# Reshaping a minibinder against a Thermococcus nucleotidyl transferase domain

Our starting point was a 64-residue minibinder, set against a polymerase nucleotidyl transferase domain-containing protein from Thermococcus.

Starting design: MEELKERAKELARELANKHPSLKFLPFTFEGEEYVLVIMKDGKYLLHLTKPDGTFVFAAEFKPQ

Target: MSPIERKELMEILREVRARLEAILGDNLVEVILFGSYARGDATEGSDVDVLLLLKRWPSEEELEAITRATDEYAIDRGIVISLIPYVEGPGMAEDPLIISVQREGIKV

This is the structural model for those sequences.
Amino acid sequence: MSPIERKELMEILREVRARLEAILGDNLVEVILFGSYARGDATEGSDVDVLLLLKRWPSEEELEAITRATDEYAIDRGIVISLIPYVEGPGMAEDPLIISVQREGIKV
Amino acid sequence: MEELKERAKELARELANKHPSLKFLPFTFEGEEYVLVIMKDGKYLLHLTKPDGTFVFAAEFKPQ
Repeated sequence: MSPIERKELMEILREVRARLEAILGDNLVEVILFGSYARGDATEGSDVDVLLLLKRWPSEEELEAITRATDEYAIDRGIVISLIPYVEGPGMAEDPLIISVQREGIKV
Repeated sequence: MEELKERAKELARELANKHPSLKFLPFTFEGEEYVLVIMKDGKYLLHLTKPDGTFVFAAEFKPQ
């Protein structure tokens, strides 16, 4: 399957964000696309990497809901979206992942 | 720190090999909680934080 176009991907990610807002409420600070799709060098086999910036670590119920939030896109469209929870905290600015996200990420 | 790094690499290899759909794994080491994240971007990368967001370390790994 060819990589999904940025515009269509952003529409999907806005739907995902709406679901996550319903699950996480005020815990959800930001949703950020990063990695190959954010850089524009994604290939057919690339996962869609998404950072979930949170105030606190999710409960077990919230983790389960996050894990399932994107299942339909994998099943119906073959699009694997990796939702990666990340809690704001000490040393965040020094984290290479966060530096990369700040450099190339796209807010959803 | 060295034992934690080896444990994290061991878990990352196990996760990549046995549970390829899982991208993050909370675990406990010596009484402390951690979150392991694995990513593939041309190579396999692991990333370790604490649940409070404290960055611990990042490294490449080979899934064997």

The binder laid its strands across the target. Its Phe24, Val35 and Val37 met the target's Leu63, Trp57 and Ile84, respectively, its His47 and Phe55 lay against the target's Asp95, and its Lys23 and Asp41 formed salt bridges. Every structure and binding effect here was computed, not measured. Each design was built on the best so far, which we'll call the template.

## The strands facing the target's Leu97

We begin with histidine 47 to asparagine and aspartate 52 to leucine, a design predicted to bind about as well as the start. Asn47 lost the histidine's contact with the target's Tyr86 but kept the hydrogen bond to Asp95, while either residue at 52 only grazed the target. The template stayed.

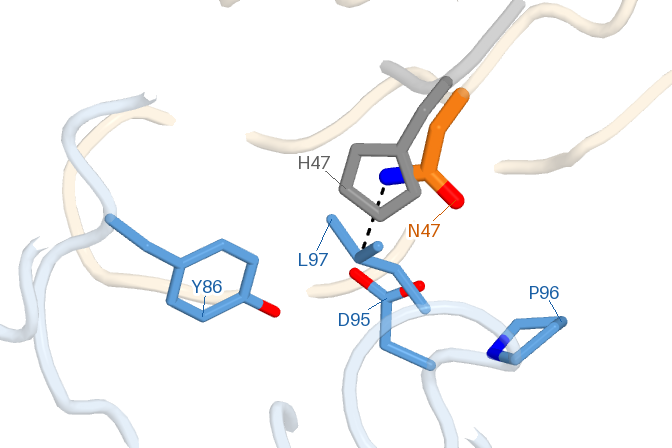
Histidine 47 (gray) to asparagine (orange), with the target's Tyr86, Asp95 and Leu97 in blue. Here and below, any dashes link polar atoms that lie close in one sampled model; the discussion ignores those that don't recur across predictions.

Methionine 39 to glutamine left predicted affinity about level. Methionine had rested on the target's Phe34 and Leu97, and glutamine hardly reached them, suggesting that this packing contributed little. The mutation was not kept.

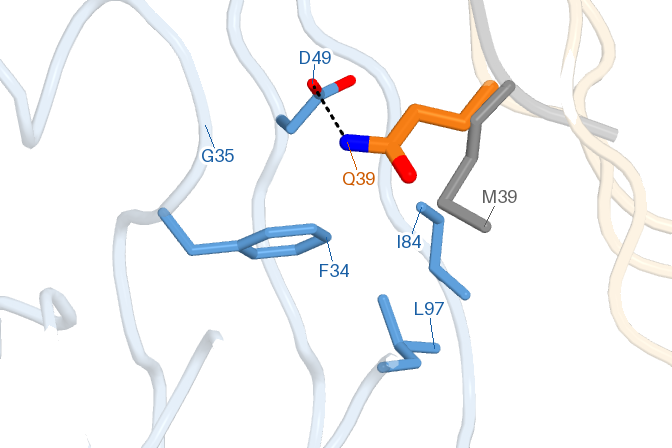
Methionine 39 to glutamine, near the target's Phe34 and Leu97.

## The binder's loops and their neighbors

Aspartate 41 to glutamate, with phenylalanine 55 to asparagine, badly hurt predicted binding. Asp41 had paired with the target's Arg39, and Phe55 had covered its Asp95 and Pro96. The design had no reliable placement, and we cannot separate the two mutations.

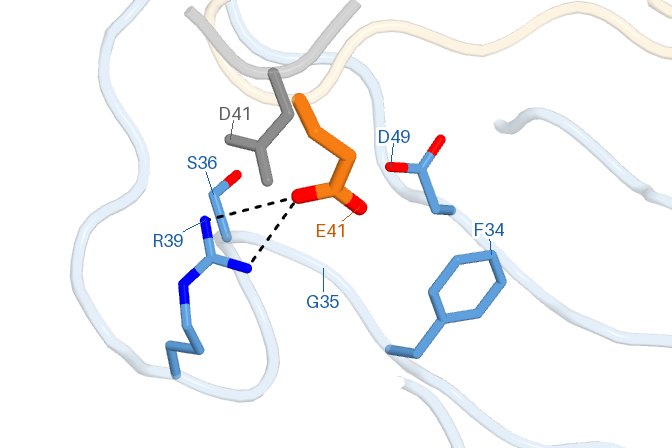
Aspartate 41 to glutamate, near the target's Arg39.

The design with aspartate 41 to threonine and phenylalanine 55 to glutamate was predicted to bind far worse. Its position was uncertain too, but a carboxylate in place of the ring could plausibly repel the target's Asp95.

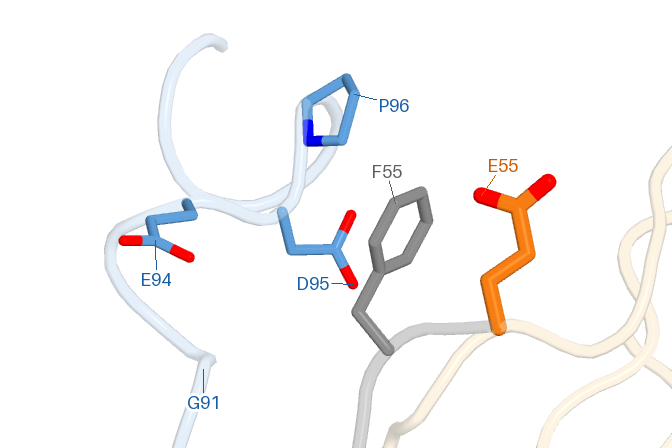
Phenylalanine 55 to glutamate, beside the target's Glu94, Asp95 and Pro96.

Glycine 53 to tyrosine brought a large loss of predicted affinity. Glycine had skimmed the target from Tyr86 to Pro90, and with tyrosine no convincing complex emerged. Perhaps the ring lacked room, or the binder's loop needed glycine's backbone freedom.

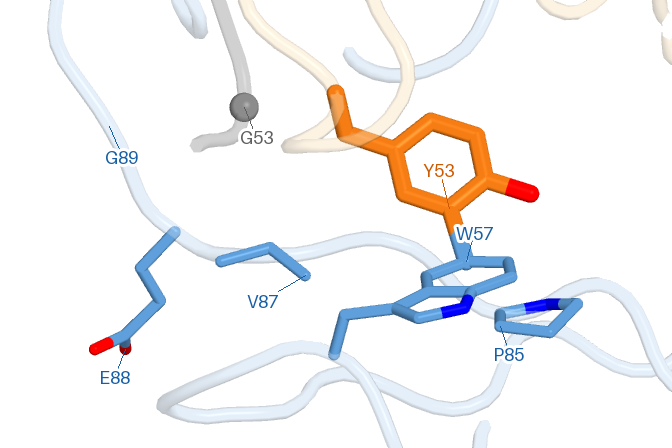
Glycine 53 to tyrosine, near the target's Val87, Glu88 and Gly89.

Methionine 39 to isoleucine, with aspartate 52 to leucine, was roughly neutral for modelled binding. Ile39 held on to the target's Leu97 but not its Phe34, and Leu52 remained peripheral. The starting design was still the template.

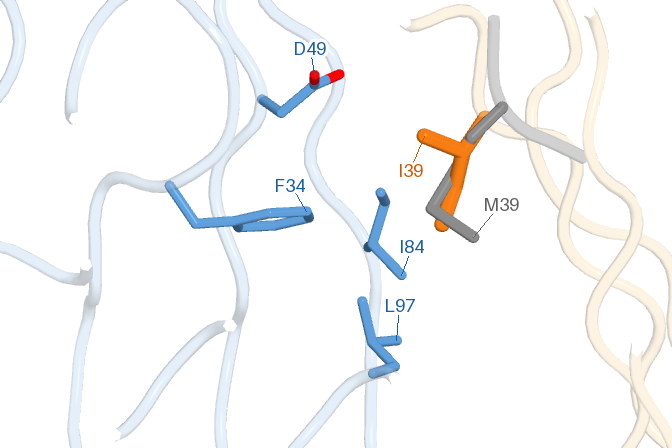
Methionine 39 to isoleucine, with the target's Phe34 and Leu97.

With phenylalanine 55 to leucine alone, the design was expected to bind far worse. Leucine is hydrophobic too, yet the binder could not be placed with confidence. We can infer that the surface at the target's Asp95 and Pro96 suited a broad, flat ring.

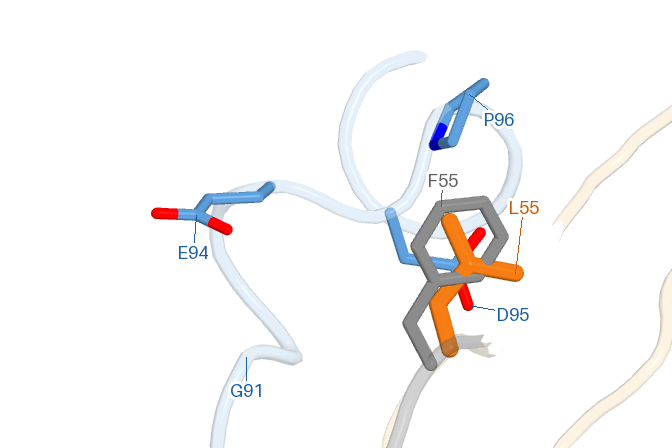
Phenylalanine 55 to leucine, laid onto the template's pose beside the target's Asp95 and Pro96.

Lysine 23 to histidine, with phenylalanine 55 to glutamine, sharply lowered predicted affinity. Lys23 had formed a salt bridge with the target's Asp47, which a shorter, mostly neutral histidine would struggle to replace. No dependable pose was found, though losing the ring at 55 might alone account for that.

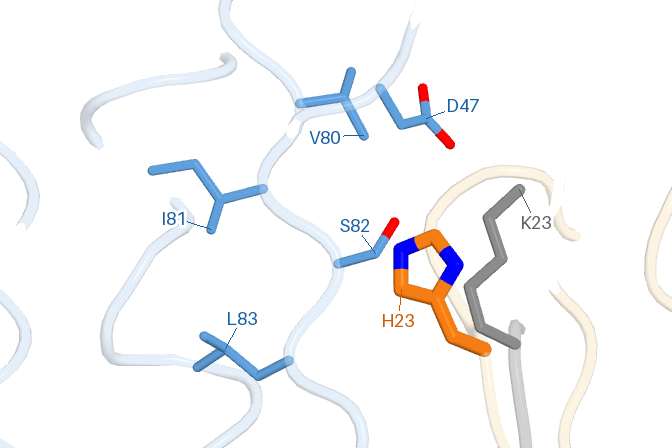
Lysine 23 to histidine, near the target's Asp47 and Ser82.

## The middle of the sheet

Valine 37 to tyrosine, with methionine 39 to glutamine, helped predicted binding, and this became the template. Valine had touched only the target's Ile84. Tyrosine spread across the target's Ile84, Pro85, Tyr86 and Leu97 and hydrogen-bonded to the backbone of Pro85, while Gln39 bonded to the target's Ser100. Glutamine alone had been neutral, which points toward the tyrosine, although the two may have cooperated.

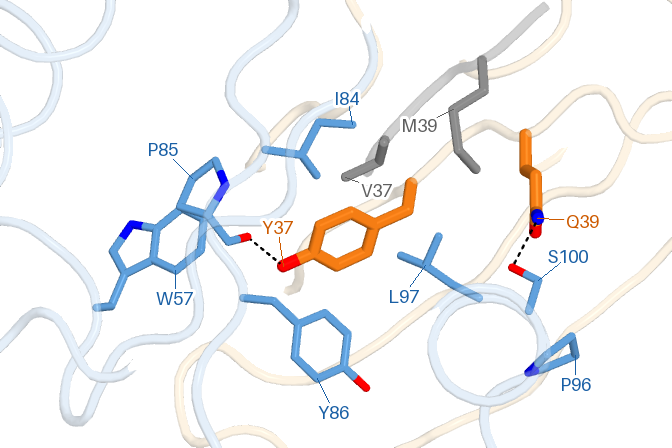
Valine 37 to tyrosine and methionine 39 to glutamine, with the target's Ile84, Pro85, Leu97 and Ser100.

The design with tyrosine 37 to glycine and histidine 47 to alanine was computed to bind far worse. It removed both the tyrosine's broad packing surface and the side chain that bonded to the target's Asp95, and it found no clear seat. Either loss could have been responsible.

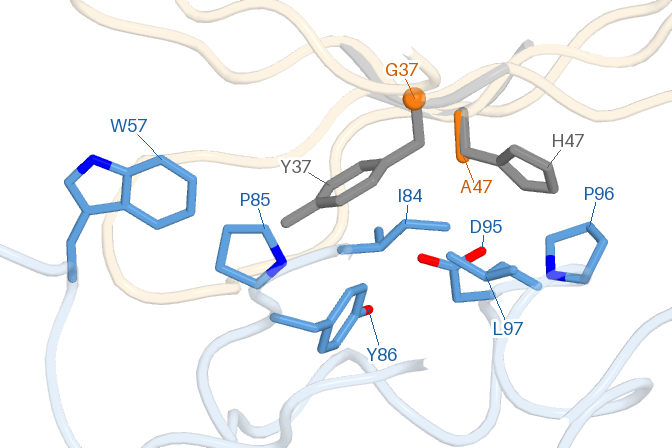
Tyrosine 37 to glycine and histidine 47 to alanine, laid onto the template's pose by the target's Pro85 and Asp95.

## Around the rim

Serine 21 to tryptophan, with phenylalanine 24 to leucine, cost predicted affinity. Ser21 had hydrogen-bonded to the target's Asp47 and Ser82, and Phe24 had nestled among its Trp57, Leu63 and Pro85. Without a trustworthy pose, crowding at 21 and underfilling at 24 both remained possible.

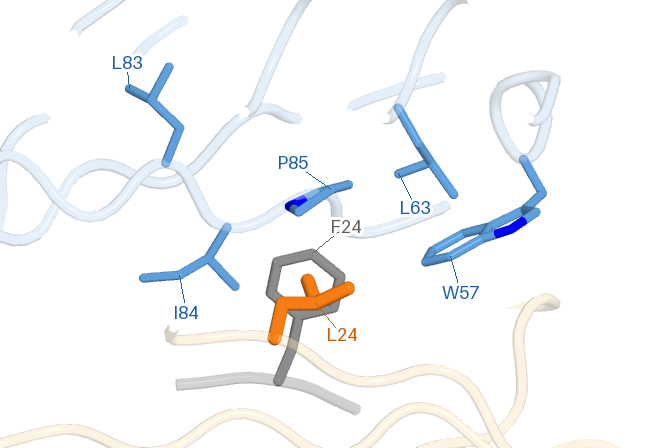
Phenylalanine 24 to leucine, among the target's Trp57, Leu63 and Pro85.

Aspartate 52 to valine and glycine 53 to valine together hurt modelled binding. The valines gained packing against the target's Pro90 and Val87, but the binder's Gln39 and Asp41 lost their links to the target's Ser100 and Arg103. Added bulk in this loop may have disturbed the fit elsewhere.

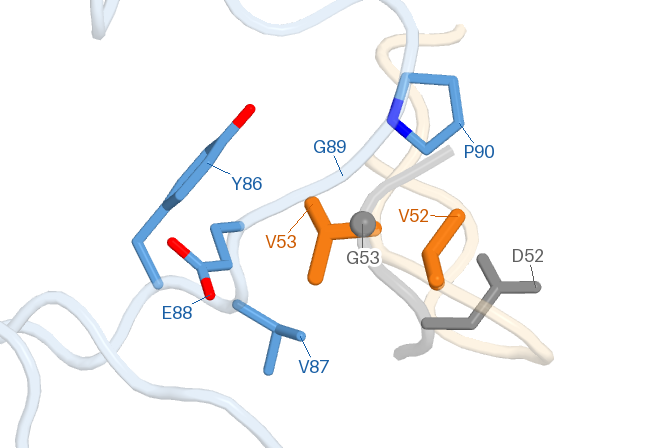
Aspartate 52 and glycine 53, each to valine, beside the target's Val87 and Pro90.

The design with alanine 16 to lysine and leucine 45 to isoleucine was predicted to bind better, and both mutations entered the template. Neither position, on the helix and third strand respectively, touched the target steadily before or after. The binder's Phe55 gained a backbone hydrogen bond with the target's Pro90, but the contacts gave no direct explanation.

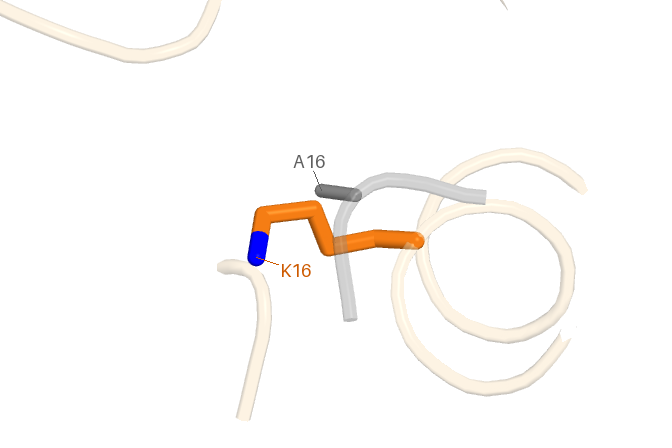
Alanine 16 to lysine, with no target residue close enough to draw.

## Near the target's aspartates

Lysine 23 to alanine produced a steep drop in predicted affinity. In this template, lysine had bridged the target's Asp47 and Asp49, whereas alanine merely touched its Ser82. The binder's Gln39 and His47 also lost hydrogen bonds, so the charge pairing probably helped hold the wider interface in place.

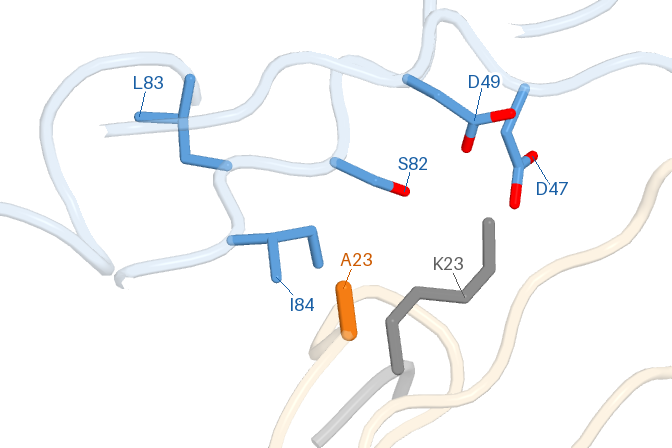
Lysine 23 to alanine, with the target's Asp47, Asp49 and Ser82.

Aspartate 41 to threonine, with histidine 47 to phenylalanine, severely weakened predicted binding. Asp41 had only brushed the target's Arg103, but His47 had hydrogen-bonded to its Asp95, as a phenyl ring cannot. That made position 47 the likelier cause, though the pose was unresolved and neither mutation was tested alone.

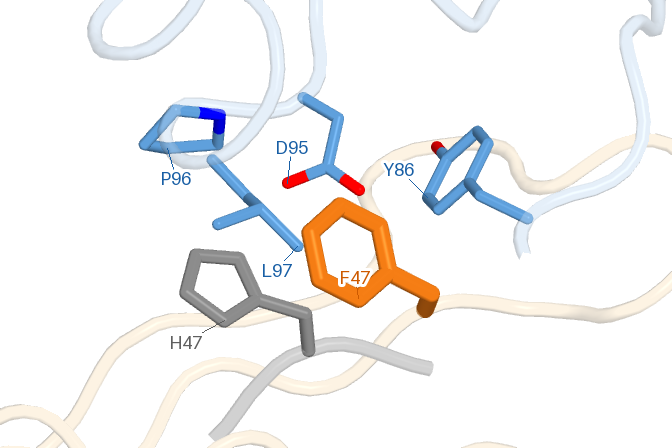
Histidine 47 to phenylalanine, laid onto the template's pose near the target's Asp95 and Leu97.

With phenylalanine 55 to isoleucine, the design was expected to bind far worse. The ring had lain across the target's Gly91, Glu94, Asp95 and Pro96. Isoleucine, like leucine, left the binding mode uncertain, again suggesting that a branched aliphatic chain could not cover that surface.

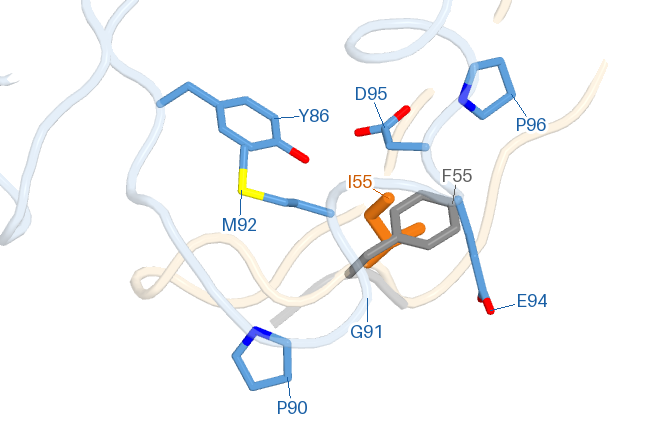
Phenylalanine 55 to isoleucine, laid onto the template's pose by the target's Gly91, Asp95 and Pro96.

## The sheet and an adjoining loop

Leucine 22 to glutamine raised predicted affinity and was carried forward. Neither side chain at this loop position made lasting contact with the target, but the neighboring Ser21 gained a hydrogen bond to the target's Asp47. The benefit may have come indirectly, through the loop's shape.

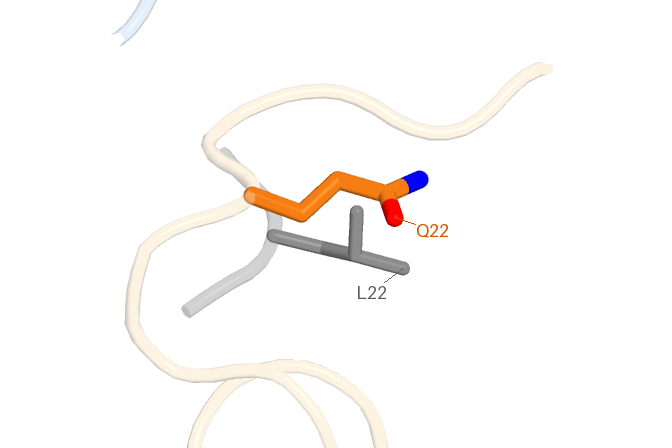
Leucine 22 to glutamine, with no target residue near enough to show.

Tyrosine 37 to valine, a reversion, greatly hurt computed binding. Valine touched the target's Ile84 and Leu97 but gave up its Pro85 and Tyr86. The binder shifted, and its Gln39 let go of the target's Ser100. This single mutation isolated the tyrosine's value, which probably lay in its reach and its hydroxyl.

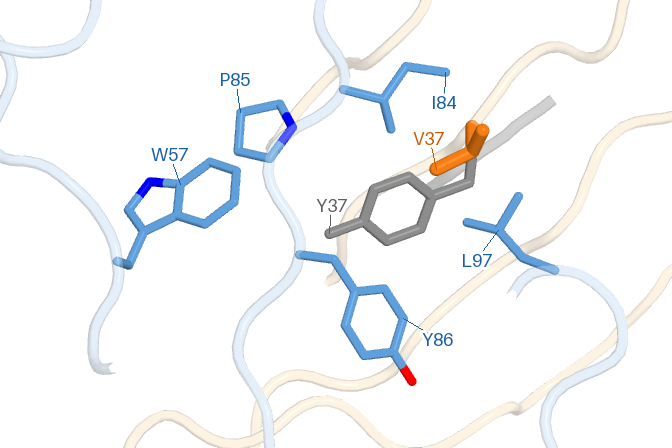
Tyrosine 37 to valine, with the target's Ile84, Pro85, Tyr86 and Leu97.

The design with histidine 47 to serine was predicted to bind better and became the template. Serine shed the histidine's packing but kept the hydrogen bond to the target's Asp95. Meanwhile, the binder's Gln39 and Ile45 reached the target's Pro96, and its Asp41 bonded to the target's Ser100. The small hydroxyl side chain may have let these neighbors settle closer.

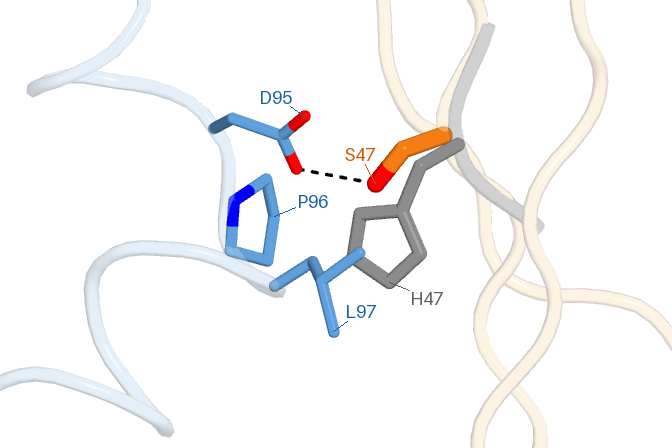
Histidine 47 to serine, beside the target's Asp95, Pro96 and Leu97.

## The whole interface

That serine design was the best overall, with a confidently modelled interface and far better predicted binding than the start. It carried the new residues Lys16, Gln22, Tyr37, Gln39, Ile45 and Ser47.

Final design: MEELKERAKELARELKNKHPSQKFLPFTFEGEEYVLYIQKDGKYILSLTKPDGTFVFAAEFKPQ

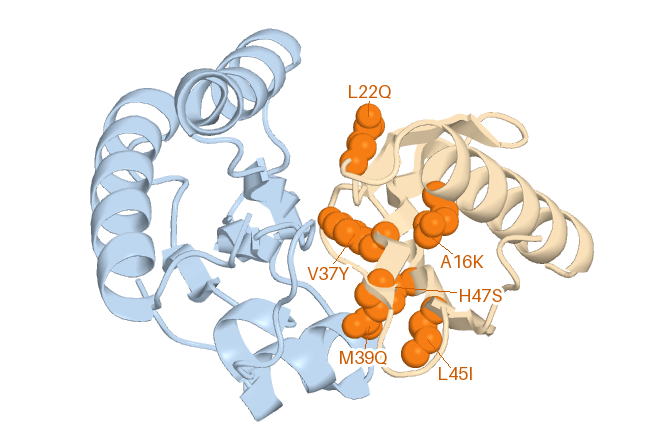
The final complex, with the target pale blue, the binder pale orange and the mutated side chains as orange spheres.

So what did this target want? The predictions favored two aromatic anchors on the binder: tyrosine at 37, bonding to the backbone of the target's Pro85, and phenylalanine at 55, covering its Asp95 and Pro96. They favored a positive lysine at 23 facing the target's Asp47 and Asp49, and a small hydrogen-bond donor at binder position 47. Support for the binder's Phe24, Gln39, Lys16 and Ile45 came only from paired mutations, while Gln22 helped without steady contact.

The predictions argued against aliphatic or polar replacements at 55, shrinking 37, removing the charge at 23 and adding bulk at 53. They probably also disfavored any side chain at 47 that could not hydrogen-bond to the target's Asp95.